The target was an FKBP-type peptidyl-prolyl cis-trans isomerase from *Methanosarcina*, or possibly one domain of it. Enzymes of this family speed the cis-trans flipping of peptide bonds that precede proline. The site was a surface where a loop rich in glutamate ran beside strands carrying greasy side chains, so it offered both negative charge and hydrophobic patches. No binding was measured: the structures and the outcomes alike were computed by a structure prediction model.

Target sequence: MECGKEKKKILKIAPEEAYGEYKDYLVQKIPLLRLELSEPPEAGERIITPGGKEVKVLDSTETCAILDFNHELAGKTLILEIKLVSIVSKPEI

The binder was an antibody Fv, a heavy variable domain (VH) paired with a light one (VL), each numbered sequentially from its first residue.

Starting binder: VH: EVHLVESGGGLVQPGRSLRLSCAASGFTVSDYRMHWVRQAPGKGLEWVSDIKAGTDNTGYADSVKGRFTVSRDNAKNSLYLQMNSLRGEDTAIYYCAKRSYLAPGGPKTESNVWGQGTTVTVSS VL: DIQMTQSPILLSASVGDRVTITCRASQSISSYLNWYQQRTNGSPRLLIYAASRLASGVPSRFSGSGSGTDFTLTINSLQPDDEADYYCQQLKTSRPWTFGAGTRLEIK

Co-folded model of the target and the binder:
């Protein structure tokens, strides 16, 4: 294994091979009472649900929030730059 | 872990200016609505200003409107309060605070995180 | 603006006592209310969020109740370290956030 060598590679990963397609059914209308928030949610912000899941607020009303349960990267093609930074040599044991 | 550290307070004469800073770590400042809150000596808490997550949408208390400007520097992950035309009644400890959406239940790292504050004294 | 009326202004009690502090909002704030403790020379510490939820690291002898306009902070079995100022805060609206005027809790 080479120590300290740097190699770079660019990868494009389609949604079906990454975090999947964006799914409209994962956009849910949830009563605010079920969210137990300290403040009313605002569109564009991320919140943590009672179940511990981080979700995006798309919109809200006096009584409900419209939450996007999709992964942040759902439906997106990923462009990755992969670089080998270092490899620790194994001792002669 | 979330931390907020205020700085830039000091003793200044009326009519002068100060700029307060709030350095944030453990979270991205632009992801949250950020606030300035102050507490005059021996008094309660007073909201001063906020800036909405990801935007230049700002708000101010009537007592500071036109004199104070809140801003954010995303590259430095910091919040600022420019205070112009300072008056004696602006004397206070100034706190920055992060808006927090807590999930209920188990341990959380913070809720409505507040810094330690920085003291501004406006005196002749 | 939503006004928060907090009472009493001053409360004196003994170790082991049960005490209550109240806040009334000038209009409904649902359950968007926080309670803070501030010891002498200290920063505000969150005790209760969403009117009734205990913040992390806060002893269970603290509790909150209420919704709409009337809210109560209760401290059971008062301890010496509970001597502090206590504030409520409404978070229904953020411009401005508004706070109660505070309650000074003194331990006899």
């Amino acid at each position: 294994m080479e120590c300290g060598k740097e190699k770079k590679k660019i990868l494009k990963i389609a949604p079906e091979e990454a975090y999947g397609e964006y799914k409209d059914y994962l956009v849910q209308k949830i009563p605010l009472l079920r969210l137990e928030l300290s403040e009313p949610p605002e569109a564009g912000e991320r919140i943590i649900t009672p179940g511990g899941k981080e979700v995006k607020v798309l919109d809200s009303t006096e009584t409900c929030a419209i939450l996007d349960f999709n992964h942040e990267l759902a439906g997106k093609t990923l462009i990755l730059e992969i670089k080998l930074v270092s490899i620790v040599s194994k001792p002669e044991i | 872990e979330v931390h907020l550290v205020e700085s830039g307070g000091g003793l200044v004469q009326p009519g002068r200016s100060l700029r307060l800073s709030c350095a944030a770590s453990g979270f991205t400042v632009s992801d949250y609505r950020m606030h300035w809150v102050r507490q005059a000596p021996g008094k309660g808490l007073e909201w001063v200003s906020d800036i909405k997550a990801g935007t230049d949408n700002t708000g101010y208390a009537d007592s500071v409107k036109g004199r104070f400007t809140v801003s954010r520097d995303n590259a430095k992950n910091s919040l600022y309060l420019q205070m112009n035309s300072l008056r004696g009644e602006d004397t206070a400890i100034y706190y920055c605070a992060k808006r927090s959406y807590l999930a209920p239940g188990g341990p959380k790292t913070e809720s409505n995180v507040w810094g330690q504050g920085t003291t501004v004294t406006v005196s002749s | 603006d939503i006004q928060m009326t907090q009472s009493p202004i001053l409360l004196s009690a003994s170790v082991g006592d049960r005490v209550t502090i109240t806040c009334r909002a000038s209009q409904s704030i649902s359950s968007y209310l926080n309670w803070y403790q501030q010891r002498t020379n200290g920063s505000p510490r969150l005790l209760i969020y969403a009117a009734s939820r205990l913040a992390s690291g806060v002893p269970s002898r603290f509790s909150g109740s209420g919704s709409g306009t009337d809210f109560t902070l209760t401290i059971n079995s008062l301890q010496p370290d509970d001597e502090a100022d206590y504030y409520c805060q409404q978070l229904k609206t953020s411009r401005p956030w508004t706070f109660g005027a505070g309650t000074r809790l003194e331990i006899k």

On the target, the acidic residues were E36, E39, E42 and E45, with L35, L37, I47 and I48 close by. In the starting model, VH R33 formed a salt bridge with E42, and VH R99 formed salt bridges with E39, E42 and E45. VL Y32 lay across L37 to P40, and VL R53 paired with E36. Each mutant was built on the best design so far, the template, and replaced it only if predicted to bind better.

The first mutant was VH R33M + VH L102V + VL S94N. Predicted affinity for the target after these mutations: greatly reduced. In the template, VH R33 held target E42 through a salt bridge, while VH L102 and VL S94 made only light contact. The mutant had no reliable placement, so its new contacts could not be read. Methionine carries no charge, so losing the pairing with E42 probably contributed. The template stayed.

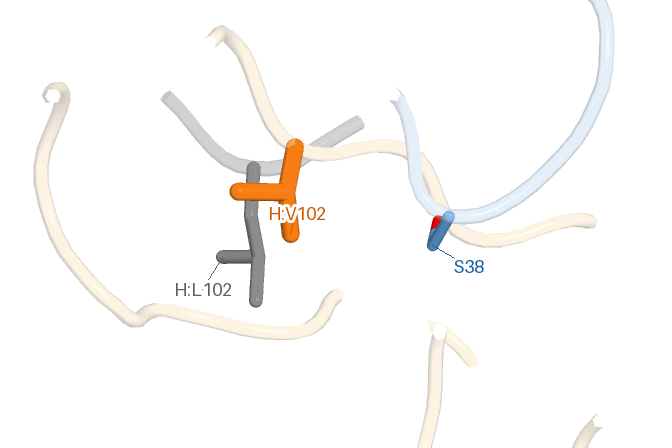
VH L102V near target S38, with the old side chain in gray, the new one in orange and the target in blue. Here and below, any dashes link polar atoms that lie close in one sampled model; the text goes by what most predictions agree on, which may be fewer bonds.

With VH R33Y + VH Y101V + VL Y32D, the binder likely ranked far below the template. VH Y101 had packed against target L37 and I47 and hydrogen-bonded to E45, and VL Y32 had covered L37 through P40. The model could not settle the mutant on the target. Aspartate at VL 32 put a negative charge beside E39, which may have been repulsive, but three mutations came together and none could be singled out. The template was unchanged.

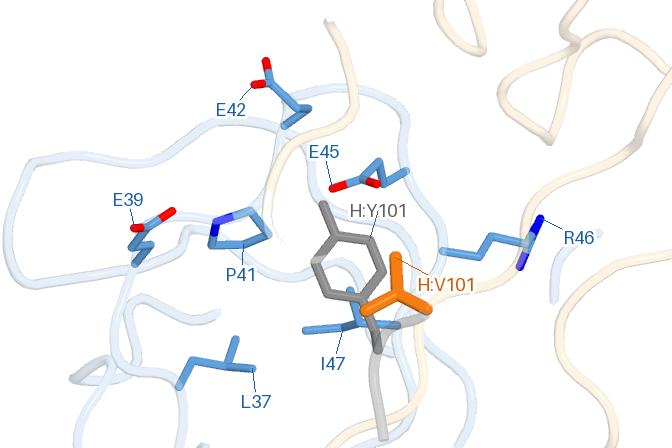
VH Y101V, shown with target residues L37, E39, P41, E42, E45, R46 and I47.

The binding call for VL Y32H + VL Y49N + VL R53N against the target was a large predicted loss. All three positions lay on the light-chain side: Y32 over L37 to P40, Y49 against S38, and R53 in a salt bridge with E36. Again no trustworthy pose emerged. The mutations removed two tyrosine rings and one positive charge next to an acidic loop, a plausible though unseparated cause. The template was kept.

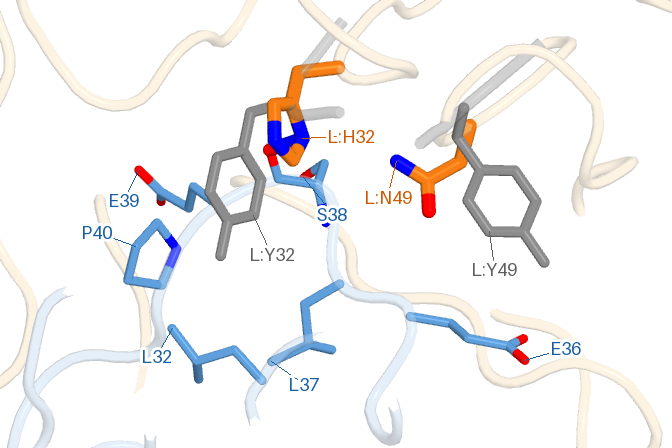
VL Y32H and Y49N, shown with target residues L32, E36, L37, S38, E39 and P40.

Given VH N57S + VH S100T + VH N112D, the model expected binding that was diminished, though not drastically. Positions 57 and 112 had no steady contact before or after. At position 100, the backbone hydrogen bond to target S38 faded to a light touch. VH R99 lost its salt bridge with E42, while VH R33 gained one with E45 and VH K52 gained one with E42. The weaker hold of R99 may have outweighed those gains. The template remained as it was.

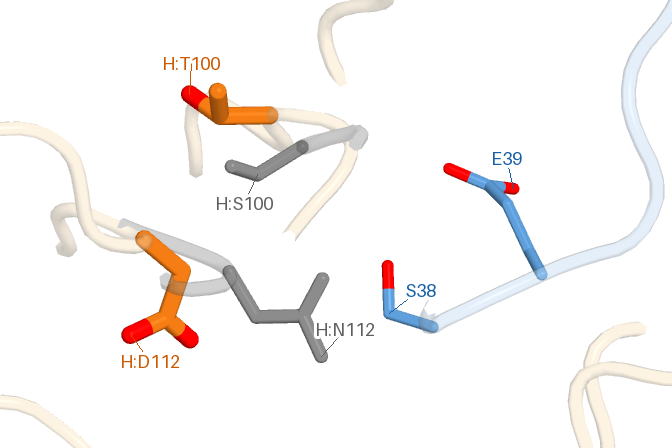
VH S100T and N112D, shown with target residues S38 and E39.

It was through VH R99Y + VL Y32H + VL Y49W that the binder was modified next, and its predicted affinity for the target fell sharply. VH R99 had been the charged center of the interface, reaching E39, E42 and E45 and hydrogen-bonding to the backbone of P40. Tyrosine can pack and hydrogen-bond, but it cannot form salt bridges with glutamates, which probably mattered. The mutant's pose was too uncertain to show what replaced those contacts. The template stood.

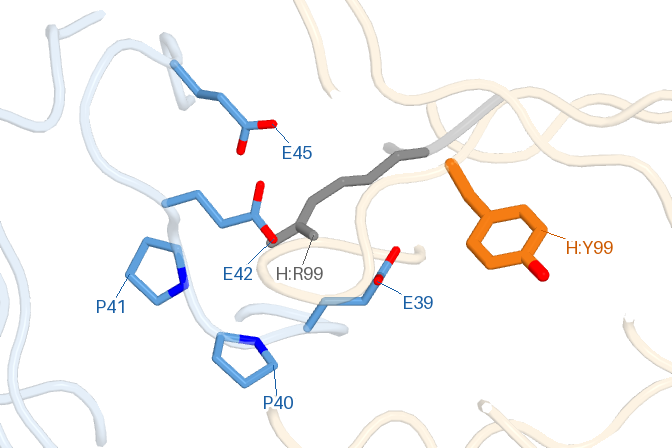
VH R99Y laid onto the earlier design's pose, shown with target residues E39, P40, P41, E42 and E45.

When VH S100T + VH A103V + VH K108H was modeled, the complex with the target was predicted to be more stable than the template's. T100 kept the backbone hydrogen bond to S38 that it had lost in the earlier mutant, so threonine itself was compatible with that contact. V103 made light contact with L35, L37 and I48, where a larger nonpolar side chain plausibly fit. Position 108 had no steady contact, and neighboring VH L102 gained packing and hydrogen bonds at S38. All three mutations entered the template.

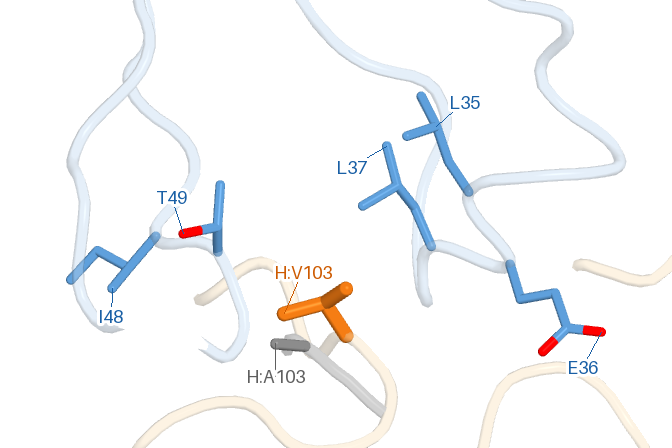
VH A103V, shown with target residues L35, E36, L37, I48 and T49.

Predicted affinity for the target after VH R33Y + VH G105S + VH G106S: greatly reduced. R33 still held E42 in the template, and the two glycines grazed T49 and P50. The mutant could not be placed with confidence. Tyrosine again removed the positive charge facing E42, a likely cost, although the serines may have contributed by changing a flexible glycine pair. The template did not move.

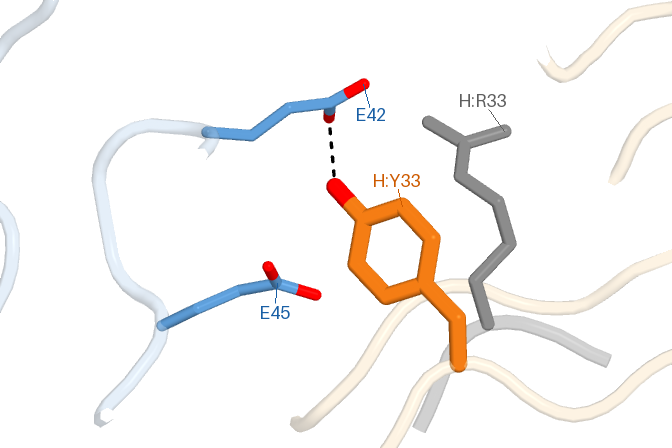
VH R33Y, shown with target residues E42 and E45.

With VH D31E + VH Y101R + VH P104W, the binder likely ranked above the template. The pose shifted. P104 had packed only against E36, whereas W104 reached I30, L35, T49, P50 and F69, and its side chain hydrogen-bonded to the backbone of R34. R101 gave up the tyrosine's contacts around E39 to I47 and lay against I48. Position 31 still made no steady contact. The large aromatic ring plausibly suited this greasy patch, though the mutations were not tested apart. All three joined the template.

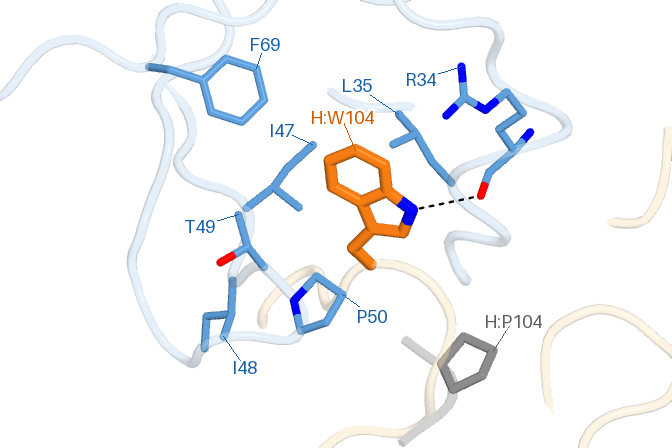
VH P104W, with the old binder laid onto the new pose, shown with target residues R34, L35, I47, I48, T49, P50 and F69.

The binding call for VH N57S + VH G105E + VL K92Y against the target was a predicted loss of moderate size. E105 kept the glycine's backbone-to-backbone hydrogen bond with L35, and position 57 again touched nothing steadily. VL K92 had formed a salt bridge with target E62, and Y92 only brushed P40 and E62. Tyrosine's lack of charge explains that lost pairing and may explain part of the result. The template was retained.

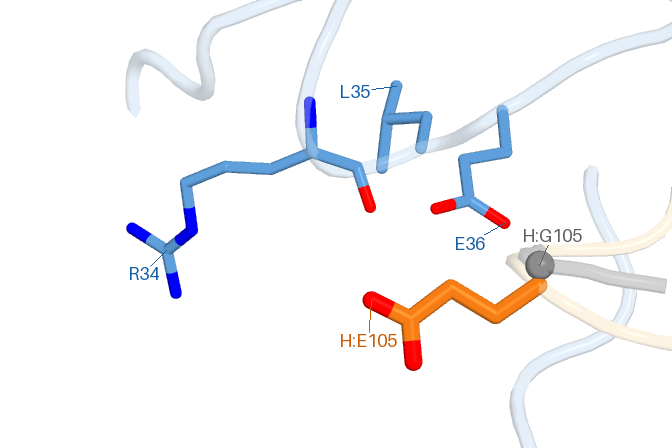
VH G105E, shown with target residues R34, L35 and E36.

Given VH R33Y + VH G105L + VL Y32L, the model expected binding that was severely diminished. The pose shifted, and this time Y33 could be seen: it hydrogen-bonded to E42 and packed against E42 and E45, but without a salt bridge. L105 packed against P50 yet lost the backbone link to L35. VL L32 merely skimmed S38, where Y32 had also covered E39 and P40. The loss of charge and of aromatic surface offered a reasonable joint explanation. The template held.

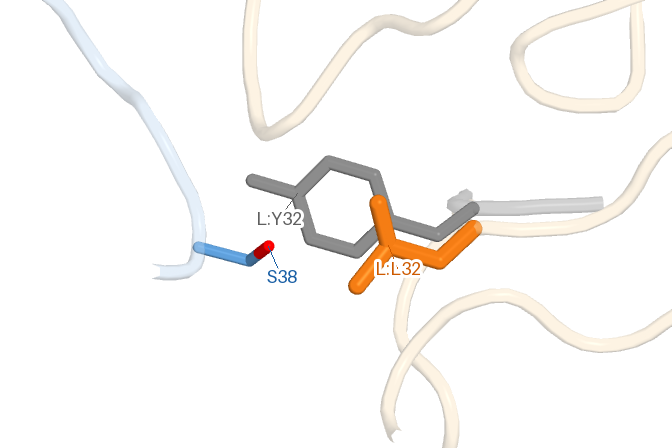
VL Y32L, with the old binder laid onto the new pose, shown with target residue S38.

It was through VH R33E + VH R99S + VL L91F that the binder was modified, and its predicted affinity for the target fell steeply. The binder took up a different pose. E33 sat near target E39, like charge facing like, and S99 touched nothing steadily where R99 had paired with three glutamates. F91 gained a backbone hydrogen bond to S38. Stripping two arginines from an acidic surface was the likely problem, though the separate shares were unknown. The template survived.

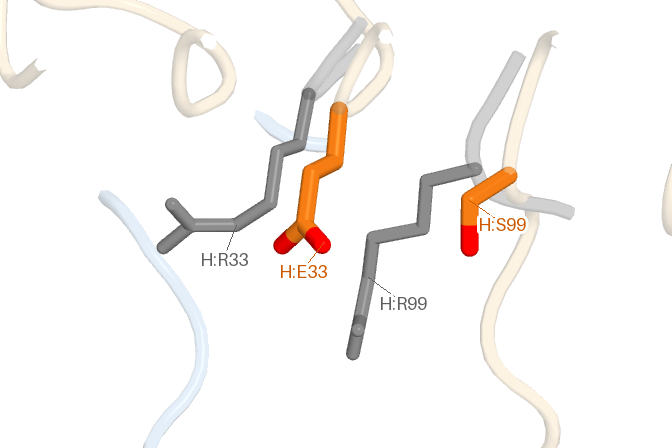
VH R99S and R33E, with the old binder laid onto the new pose and no target residue close enough to be drawn.

When VH G105H + VL R53K + VL L91W was modeled, the complex with the target was predicted to be strongly destabilized. In the template, G105 shared a backbone hydrogen bond with L35, R53 paired with E36, and L91 packed against E39. The model found no firm placement for the mutant. Lysine preserved the charge at position 53, so charge loss there could not be blamed; the added bulk at the other two positions was a possible cause. The template persisted.

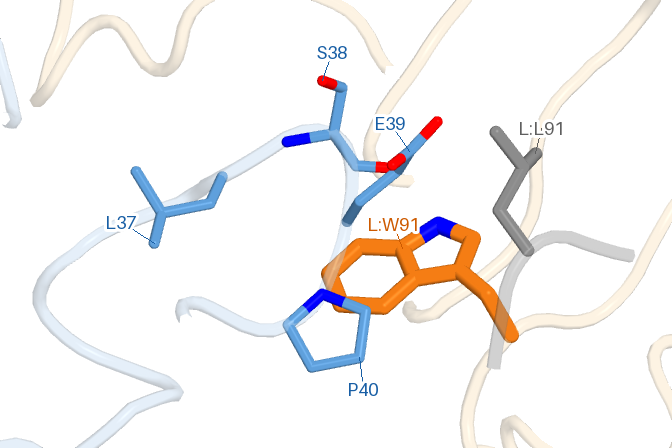
VL L91W, shown with target residues L37, S38, E39 and P40.

Predicted affinity for the target after VH R33H + VH L102P + VL L91Y: greatly reduced. H33 hydrogen-bonded to E42 and packed against E45, but the salt bridge was gone. P102 kept its backbone link to I48, and Y91 gained contacts with S38, E39 and P40. Meanwhile R99 lost its salt bridge with E42, and W104 lost I30 and its hydrogen bond to the R34 backbone. Weaker charge pairing at E42 probably outweighed the new contacts. The template was unaltered.

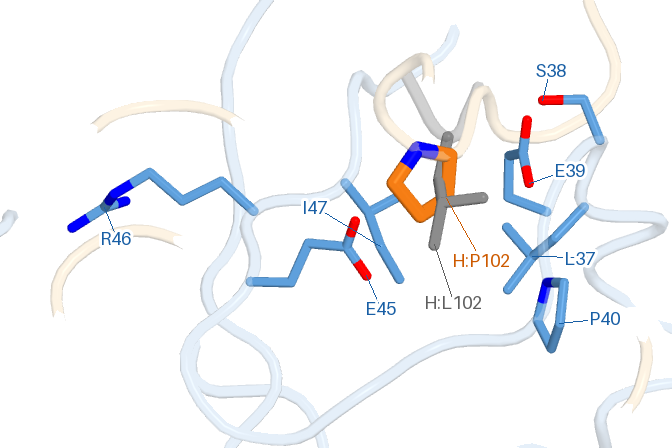
VH L102P, shown with target residues L37, S38, E39, P40, E45, R46 and I47.

With VH R99H + VH G105E + VL L91A, the binder likely ranked far below the template. H99 reached only E39, where R99 had also engaged E42, E45 and the P40 backbone. E105 lost its hydrogen bond to L35 and made only light contact, as did A91. Histidine is shorter than arginine and less dependably charged, which may explain the narrower reach. The template carried on.

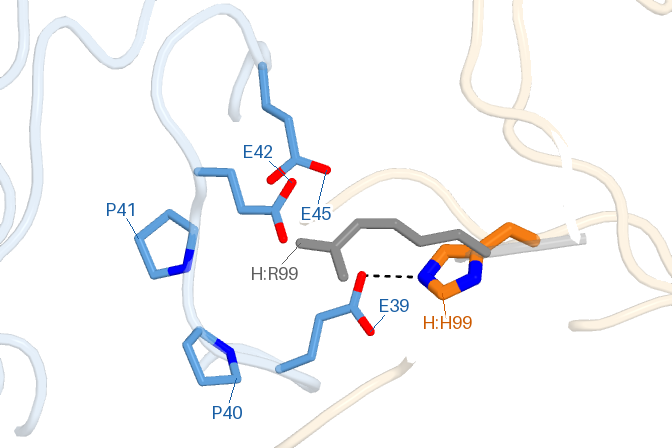
VH R99H, shown with target residues E39, P40, P41, E42 and E45.

The binding call for VH G105E + VH S111I + VL K92Y against the target was a predicted gain. The pose shifted. E105 now packed against P50 and its side chain hydrogen-bonded to the backbone of G51, while Y92 packed against S38 and made a backbone hydrogen bond to it. VH E31, carried from earlier, formed a salt bridge with R46, a sensible match of opposite charges. G105E and K92Y had also appeared in a weaker mutant beside N57S. Neither N57S nor S111I touched the target, so the contacts did not explain the difference. All three mutations entered the template.

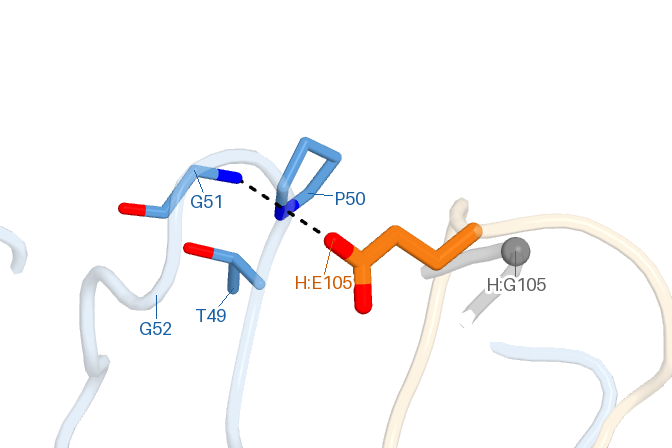
VH G105E, with the old binder laid onto the new pose, shown with target residues T49, P50, G51 and G52.

Given VH R33K + VH A53N + VL R95Y, the model expected binding that was severely diminished. K33 kept the positive charge but found no steady partner, so charge alone did not replace arginine's contact with E42. N53 exchanged a backbone hydrogen bond to E42 for a side-chain one to the A43 backbone. VL position 95 only grazed E39 either way. R99 also lost E42, although K52 gained it. Weaker arginine pairing was the likeliest cause. The template stayed in place.

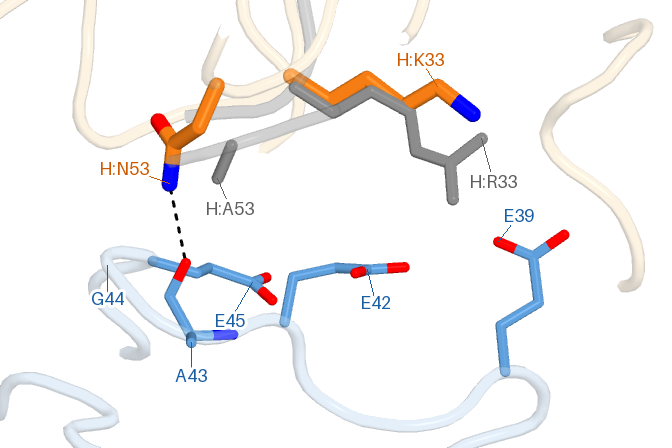
VH A53N and R33K, shown with target residues E39, E42, A43, G44 and E45.

It was through VH Y32H + VL L91I + VL Y92R that the binder was modified, and its predicted affinity for the target held roughly steady. H32 still packed against R46, as Y32 had. I91 gained a backbone hydrogen bond to S38 just as R92 lost the one Y92 had made, and E105 lost its bond to G51. These small exchanges may have balanced out. With no predicted gain, none was adopted.

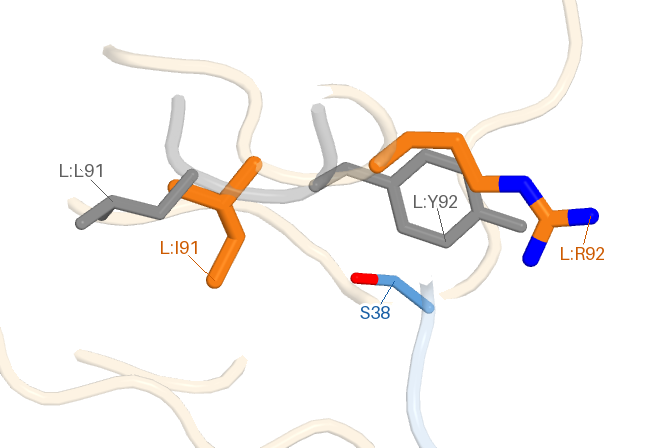
VL Y92R and L91I, shown with target residue S38.

When VH W104F + VL L91Y + VL Y92R was modeled, the complex with the target was predicted to be largely unaffected. F104 still packed against L35, T49 and P50 but lost F69 and the hydrogen bond to the R34 backbone. Y91 gained a backbone hydrogen bond to S38, and R92 reached the same residue's backbone with its side chain. Phenylalanine is also a large aromatic, which may be why so much of the packing survived. The template was not replaced.

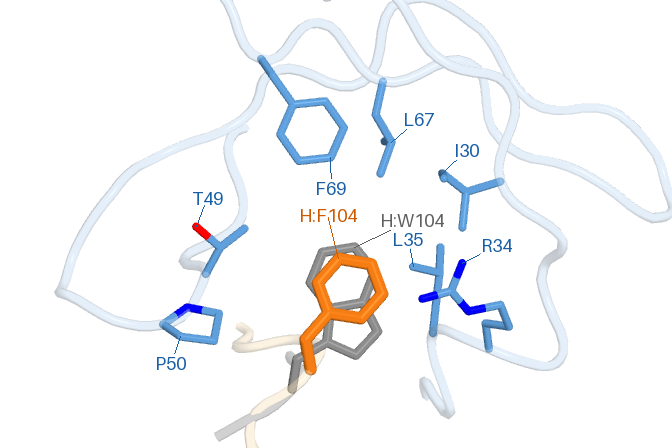
VH W104F, shown with target residues I30, R34, L35, T49, P50, L67 and F69.

The best design was therefore the template formed with VH G105E + VH S111I + VL K92Y. Relative to the start, it carried VH D31E, S100T, Y101R, A103V, P104W, G105E, K108H and S111I, plus VL K92Y. It was predicted to bind far better than the starting binder, with a confidently modeled interface.

Final binder: VH: EVHLVESGGGLVQPGRSLRLSCAASGFTVSEYRMHWVRQAPGKGLEWVSDIKAGTDNTGYADSVKGRFTVSRDNAKNSLYLQMNSLRGEDTAIYYCAKRTRLVWEGPHTEINVWGQGTTVTVSS VL: DIQMTQSPILLSASVGDRVTITCRASQSISSYLNWYQQRTNGSPRLLIYAASRLASGVPSRFSGSGSGTDFTLTINSLQPDDEADYYCQQLYTSRPWTFGAGTRLEIK

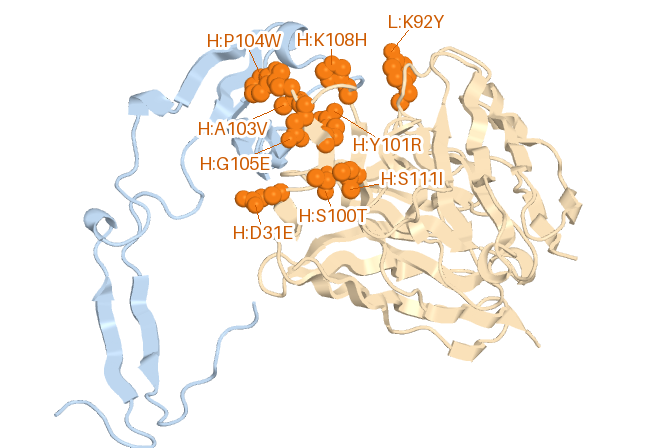
The whole final complex, with the target in pale blue, the binder in pale orange and the side chains that differ from the start as orange spheres.

For this target, the predictions favored positive charge over the acidic loop. VH R33 faced E42, and every replacement tried there (M, Y, H, E and K) came in a mutant predicted to be far worse. VH R99, which paired with E39, E42 and E45, showed the same pattern with Y, S and H. Companion mutations were always present, so the evidence was consistent rather than isolated. Arginine looked safest at both positions, and glutamate at 33 looked especially unwise.

VH 104 favored a large aromatic against L35, T49 and P50: tryptophan arrived with a predicted gain, and phenylalanine came at no clear cost. Beside it, valine at VH 103 suited L35, L37 and I47. Glutamate at VH 31 could pair with R46 and K56. Glutamate at VH 105 could reach the G51 backbone, but its record was mixed, while S, L and H there all came with large predicted losses.

On the light chain, VL Y32 was best left as tyrosine, since D, H and L all appeared in far weaker mutants. Changes at VL Y49 and R53 fared no better, again never alone. VL 91 and 92 looked more forgiving: I or Y at 91, each paired with R at 92, left predicted binding about level. The main things to avoid were losing the arginines, placing negative charge near E39, and trimming the aromatic surface at VL 32.